Biochemist: The target is the archaeal ribonuclease VapC: MIIIDTDILIEIFDKKSEKGAEALKRVLESGEDISITAINLHEILYGLQKYAKPVMEVLRLPVLSYTKRDASLSAKIELEAESRGLPIRRTDAMIASIAINNGASLYTLDIKHFKPLEALGLKLFP

The starting minibinder is: GEKEVKKEYLEQLHALLSGNLAMLIKHPNLQKRMVKKIREADEKLEREGYTKEGVEEVMRELREFMEELREEARKIEAAEAKQ

In silico complex, binder last:
């Protein structure tokens, strides 16, 4: 399973960039199950709706919830990252927890913030 | 030039894929068939060069194939809804 992070979703649905086109091809060519998280959904819907852009195709994507189990792991990830001096956002920890608990790889352009979380069990889609 | 025509191809392919992403994700067998069709299109354009005529022909074929997949997906979903 691949979870598509918000920055990739922006390239696909907001900017409609060359990076977005390449990301679509890579994800589809992988043969993996594809999803986003509820955190990603919130972020992309906010961005699209703020500029009155269409949301229908985003609303059709499979979405993984942020559960009690994810919240428990997310808090641990955030605290451990802080103890190691890693500057992460709370939402990064939340997304990482969902990915880990679902055995998924995260597809993101924000390698600097997510790469260190591999030590905590996160897998990155290459 | 050929570089600009290739960019136009990628933009058209992007629009086709992003508009149908959820359907492809929901139907992995259809997704595999579309990926194969895209690979064949890419290979043809790389071999023959990115011309306006070549891109127009490839995009017509890709759009027609996507419409076939959309119809097949509707039939699968209709059959599942009757269970």
């Amino acid at each position: 399973m691949i979870i598509i992070d918000t920055d990739i979703l922006i390239e696909i649905f907001d900017k409609k960039s060359e990076k977005g086109a390449e990301a679509l091809k890579r994800v589809l060519e992988s043969g993996e199950d594809i999803s986003i998280t509820a955190i990603n959904l919130h972020e992309i819907l906010y961005g699209l709706q703020k500029y009155a852009k269409p949301v229908m195709e985003v609303l059709r994507l499979p979405v993984l919830s942020y559960t009690k189990r994810d919240a428990s792991l997310s808090a641990k990830i955030e605290l451990e990252a802080e103890s190691r001096g890693l500057p992460i956002r709370r939402t990064d920890a939340m997304i990482a927890s969902i990915a880990i608990n679902n055995g998924a790889s995260l597809y993101t352009l924000d390698i600097k913030h997510f790469k260190p979380l591999e030590a905590l069990g996160l897998k990155l889609f290459p | 030039g050929e570089k600009e025509v290739k960019k136009e191809y990628l933009e058209q392919l992007h629009a086709l894929l992003s508009g149908n992403l959820a359907m492809l994700i929901k139907h992995p067998n259809l997704q595999k068939r579309m990926v194969k069709k895209i690979r064949e299109a890419d290979e043809k354009l790389e071999r023959e060069g990115y011309t306006k005529e070549g891109v127009e022909e490839v995009m017509r074929e890709l759009r027609e194939f996507m419409e076939e997949l959309r119809e097949e997906a509707r039939k699968i979903e209709a059959a599942e809804a009757k269970q």

Structural biologist: Every structure and effect we discuss is a computed prediction, with no binding measurements behind it.

Biochemist: What does A15E+I38V do to the binder?

Structural biologist: The pair is predicted to be beneficial and becomes the running best. Position 15, in helix 1, has no lasting target contact as alanine or glutamate. Position 38, in helix 2, only grazes target Lys25 as isoleucine or valine. The backbones of binder Leu21 and Ala22 gain hydrogen bonds to target Glu57, which may help, but neither substitution can be credited alone.

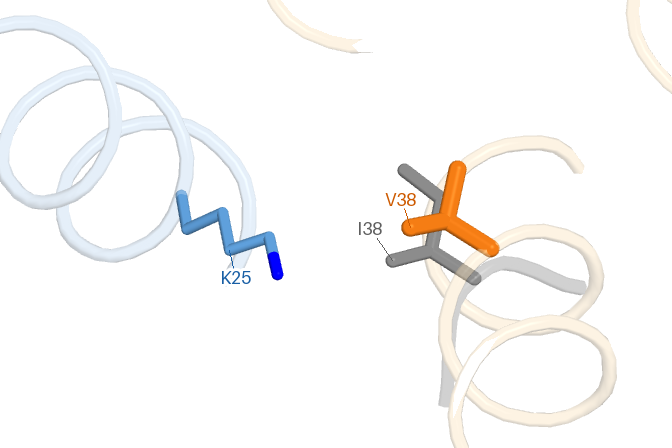
I38V near target Lys25, with the old side chain gray, the new one orange and the target blue. Only one of the repeated predictions is pictured each time, with dashes for its possible hydrogen bonds; the description keeps to bonds found in a majority of the models.

Biochemist: What about Q31R, in helix 2?

Structural biologist: Predicted binding is improved, so Arg31 is carried forward. Both side chains rest against target Leu28, but glutamine hydrogen-bonds to that residue's backbone, whereas arginine bonds to the backbone of target Glu32. Its longer reach and guanidinium group may suit the carbonyls of this loop.

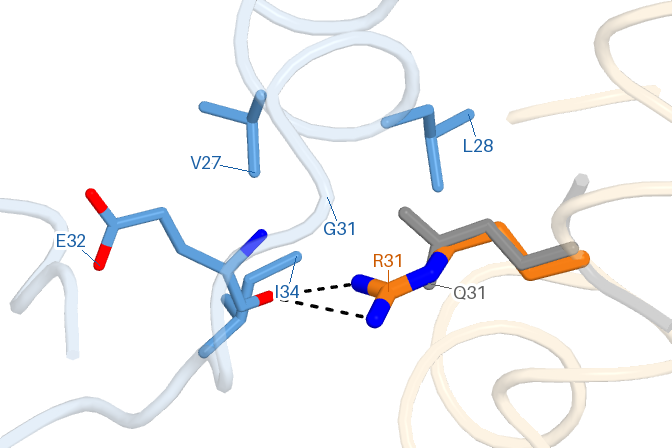
Q31R with target Val27, Leu28, Gly31, Glu32 and Ile34.

Biochemist: And A22T, in helix 1?

Structural biologist: The predicted effect is strongly negative, and alanine stays. Threonine still lies against target Arg60, but the hydrogen bond from this position's backbone to target Glu57 disappears. A branched side chain may prevent the close approach that alanine allows.

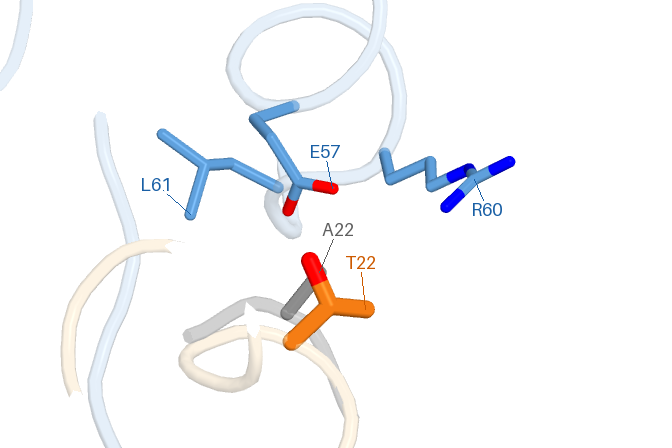
A22T beside target Glu57, Arg60 and Leu61.

Biochemist: How does R31K compare with the running best?

Structural biologist: It is predicted to be deleterious. Lysine keeps both the contact with target Leu28 and the bond to the Glu32 backbone, so the contacts don't explain the difference. Positive charge alone seems insufficient, and arginine remains.

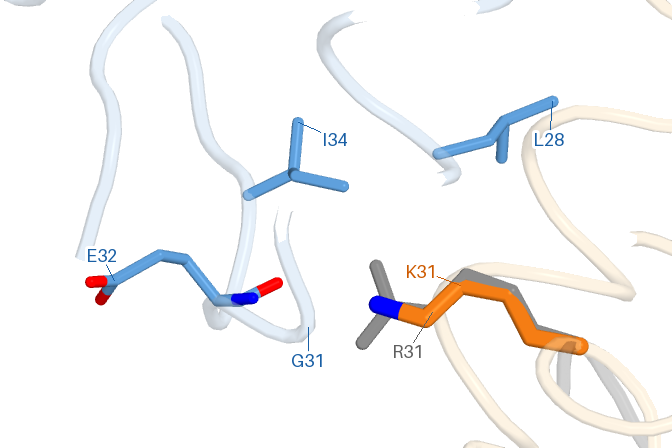
R31K with target Leu28, Gly31, Glu32 and Ile34.

Biochemist: What happens with I25W, in helix 1?

Structural biologist: Predicted binding is greatly reduced. Isoleucine sits against the nonpolar target residues Ile34 and Pro62. Tryptophan keeps these and adds Asp33, but binder Leu21 and Ala22 lose their backbone bonds to target Glu57, and binder His14 leaves target Gly20. The bulky ring probably displaces the helix.

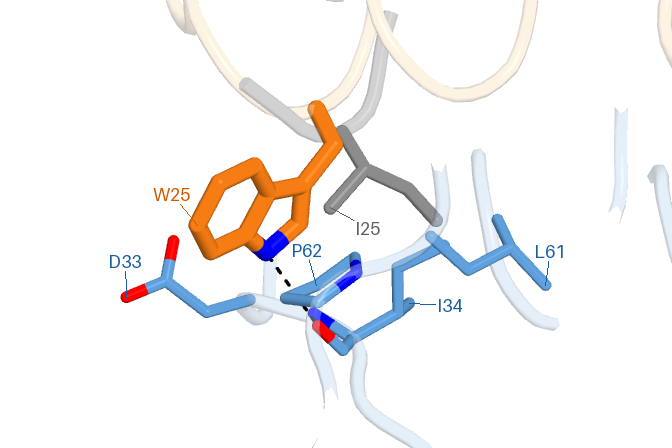
I25W among target Asp33, Ile34, Leu61 and Pro62.

Biochemist: And G19R+L24I, in the same helix?

Structural biologist: This mutant has a negative predicted effect. Position 19 only brushes target Glu57 before and after, while binder residue 24 loses most of its packing against target Leu28. Binder His14 gains contact with target Leu24, and binder Arg31 bonds to the backbones of target Val27 and Leu28. Looser nonpolar packing might outweigh those gains, though the substitutions cannot be separated.

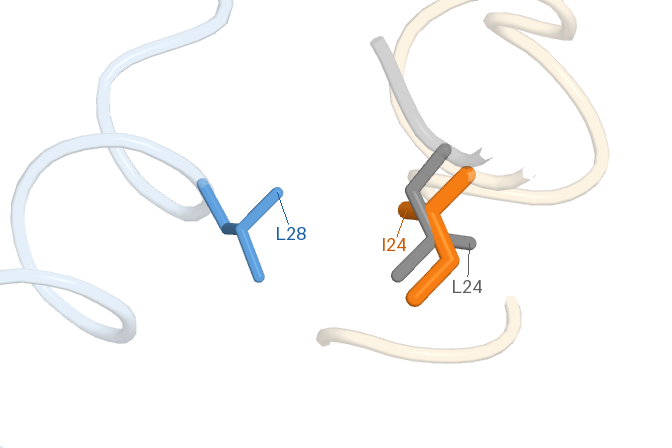
L24I next to target Leu28.

Biochemist: What does L17F do, also in helix 1?

Structural biologist: It reduces predicted binding. Leucine spans target Leu24 and Leu28, whereas phenylalanine keeps only Leu28, although binder His14 picks up target Leu24. A flat ring may fit this aliphatic surface less well, despite being hydrophobic too.

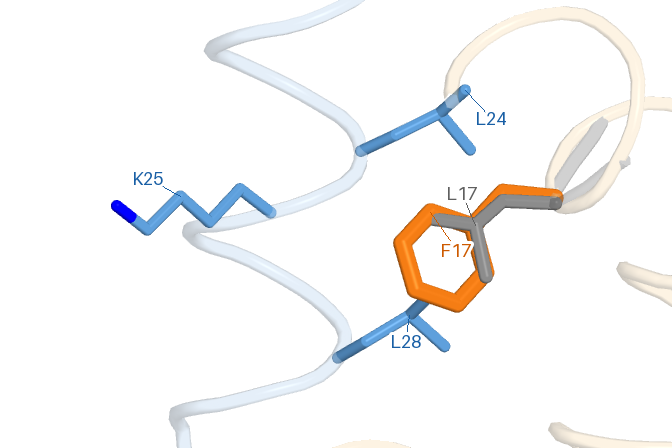
L17F with target Leu24, Lys25 and Leu28.

Biochemist: How about A22I+I25L?

Structural biologist: Together they are predicted to be strongly deleterious. Position 22 adds target Leu61 to its Arg60 contact but loses its backbone bond to Glu57. Position 25 keeps target Ile34 and loses Pro62. Binder Leu21 also parts from target Phe13, Glu57 and Leu61. New contacts, from binder Leu10 to target Glu18 and binder Arg31 to the target Gly31 backbone, apparently don't compensate. Crowding at position 22 would agree with A22T, but either substitution could contribute.

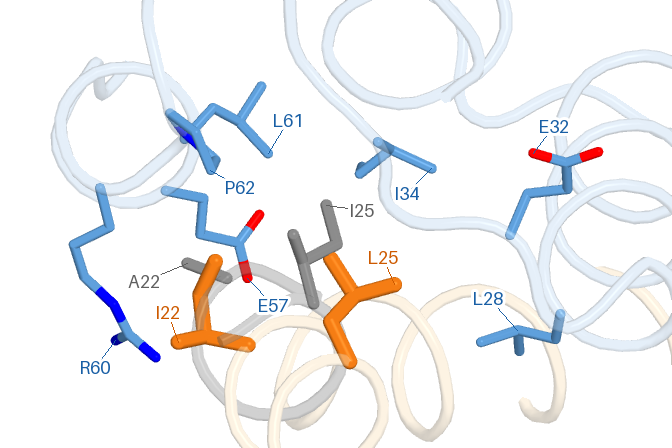
A22I+I25L with target Ile34, Glu57, Arg60, Leu61 and Pro62.

Biochemist: What follows from D42Y, in helix 2?

Structural biologist: Predicted binding is essentially unchanged, so aspartate stays. Its salt bridge to target Lys25 is lost, and tyrosine finds no stable partner. Meanwhile, binder His14 replaces binder Leu17 against target Leu24, and binder Glu15 meets target Lys16. The bridge may be dispensable, or these shifts may offset its loss.

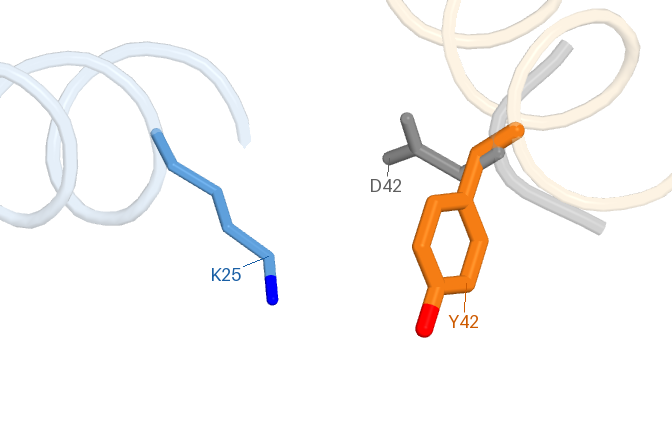
D42Y near target Lys25.

Biochemist: And S18N, in helix 1?

Structural biologist: That has a large negative predicted effect. Serine only skims target Ile12, Phe13, Leu24 and Glu57. Asparagine bonds to the Ile12 backbone and presses against Phe13, while binder His14 loses target Gly20. Space may be tight here, so that even a side chain making new contacts disturbs the fit.

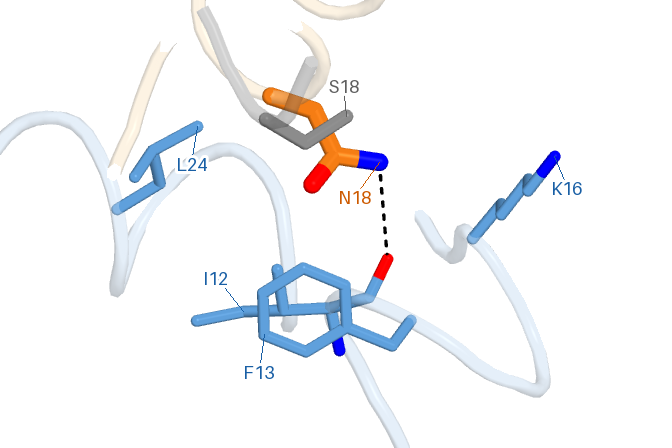
S18N among target Ile12, Phe13, Lys16 and Leu24.

Biochemist: What about L21P+L24F?

Structural biologist: Predicted binding is sharply reduced. In the running best, binder Leu21 nestles among target Phe13, Leu24, Leu28 and Leu61, with its backbone bonded to Glu57, and binder Leu24 also covers target Leu28. The mutant cannot be placed reliably on the target, so its contacts are unknown. Proline lacks a backbone amide hydrogen and plausibly disrupts helix 1, but phenylalanine may share the blame.

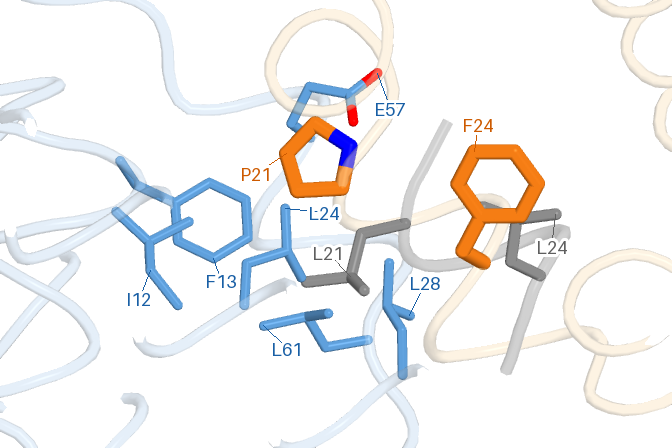
L21P+L24F with target Phe13, Leu24, Leu28, Glu57 and Leu61.

Biochemist: How does H14F fare, in helix 1?

Structural biologist: It is predicted to be deleterious. Histidine touches target Ile12, Lys16, Gly20 and Ala21 and hydrogen-bonds to the Ile12 backbone. Phenylalanine retains that packing and adds target Leu24, but its ring cannot make the bond. Polar contact therefore seems more valuable here than extra nonpolar surface.

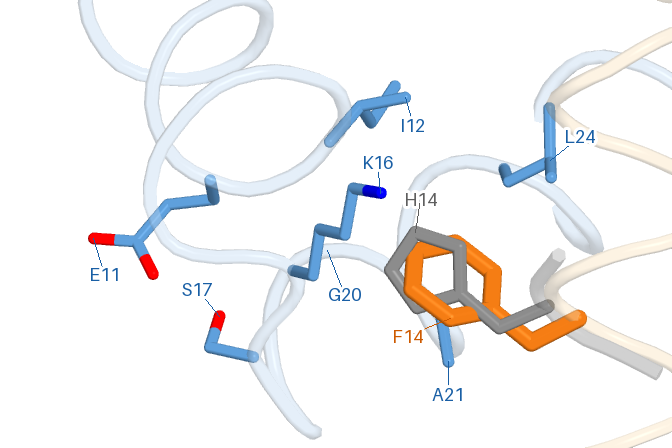
H14F with target Ile12, Lys16, Gly20, Ala21 and Leu24.

Biochemist: And H14N?

Structural biologist: Predicted binding is greatly improved, making this mutant the running best. Asparagine keeps the bond to the target Ile12 backbone and adds bonds to those of Glu11 and Ser17. It still touches target Ile12, Lys16 and Ala21, though no longer Gly20. Binder Lys7 and Leu10 now reach target Glu18, and Leu10 also meets target Ala21. The compact amide, both donor and acceptor, probably matches this exposed backbone and lets the helix settle closer.

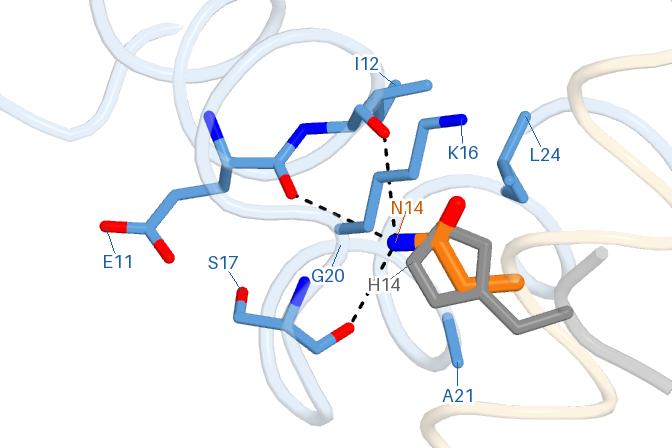
H14N with target Glu11, Ile12, Lys16, Ser17 and Ala21.

Biochemist: What does V38I+D42E do?

Structural biologist: The pair is predicted to be neutral and is not kept. Binder Val38 now leans on target Lys25, which isoleucine hardly reaches. Glutamate preserves the salt bridge to that lysine and adds packing against it, while binder Leu21 loses target Leu28. Gains and losses may cancel.

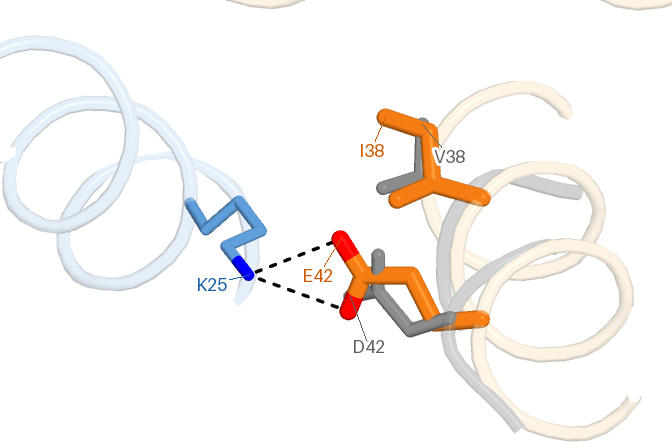
V38I+D42E around target Lys25.

Biochemist: How about E11L, in helix 1?

Structural biologist: The predicted effect is negligible, and glutamate stays. It makes only glancing contact with target Lys16, Ser17 and Glu18. Leucine settles against Ser17, but binder Asn14 loses its bond and packing with target Ile12, perhaps an even trade.

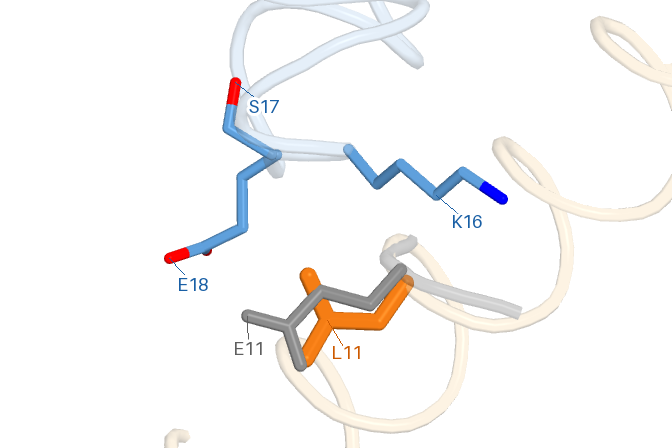
E11L beside target Lys16, Ser17 and Glu18.

Biochemist: And K7R, in the same helix?

Structural biologist: It leaves predicted binding about unchanged, so lysine is retained. Both side chains lie against target Glu18, suggesting that either long, positive residue suits this acidic neighbor.

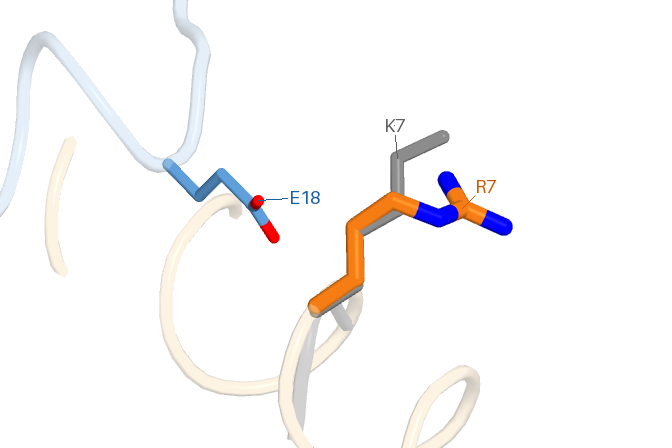
K7R next to target Glu18.

Biochemist: Which design is best overall?

Structural biologist: The one carrying H14N+A15E+Q31R+I38V, with a confidently modelled interface and predicted binding greatly improved over the start: GEKEVKKEYLEQLNELLSGNLAMLIKHPNLRKRMVKKVREADEKLEREGYTKEGVEEVMRELREFMEELREEARKIEAAEAKQ

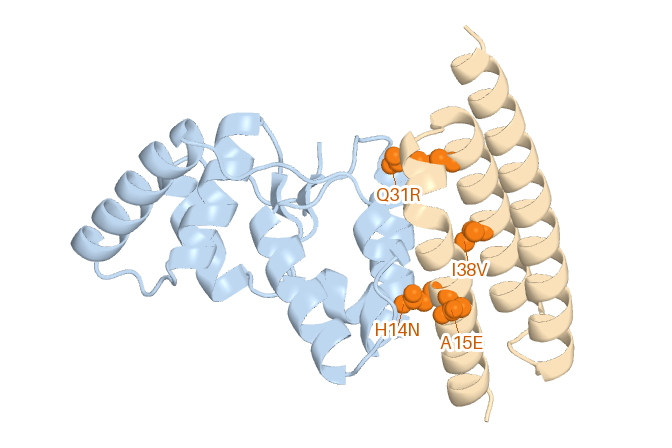
The whole final complex, with the target pale blue, the binder pale orange and side chains that differ from the start as orange spheres.

Biochemist: So what does this target want from a binder?

Structural biologist: The predictions favor an aliphatic core. Binder Leu17, Leu21, Leu24 and Val35 gather around target Leu28, with Leu17 and Leu21 also covering target Leu24, while binder Ile25 meets target Ile34 and Pro62. On either side, they favor hydrogen bonds to the target's backbone: from asparagine at binder position 14 to Glu11, Ile12 and Ser17, and from arginine at 31 to Val27, Leu28 and Glu32.

Small residues are preferred at binder positions 18 and 22, facing target Phe13 and Arg60. Positions 7, 11 and 42 appear more tolerant, even where a salt bridge is at stake. The predictions argue against larger side chains at 18 and 22, phenylalanine at 14 or 17, tryptophan at 25, lysine at 31, and probably proline within helix 1.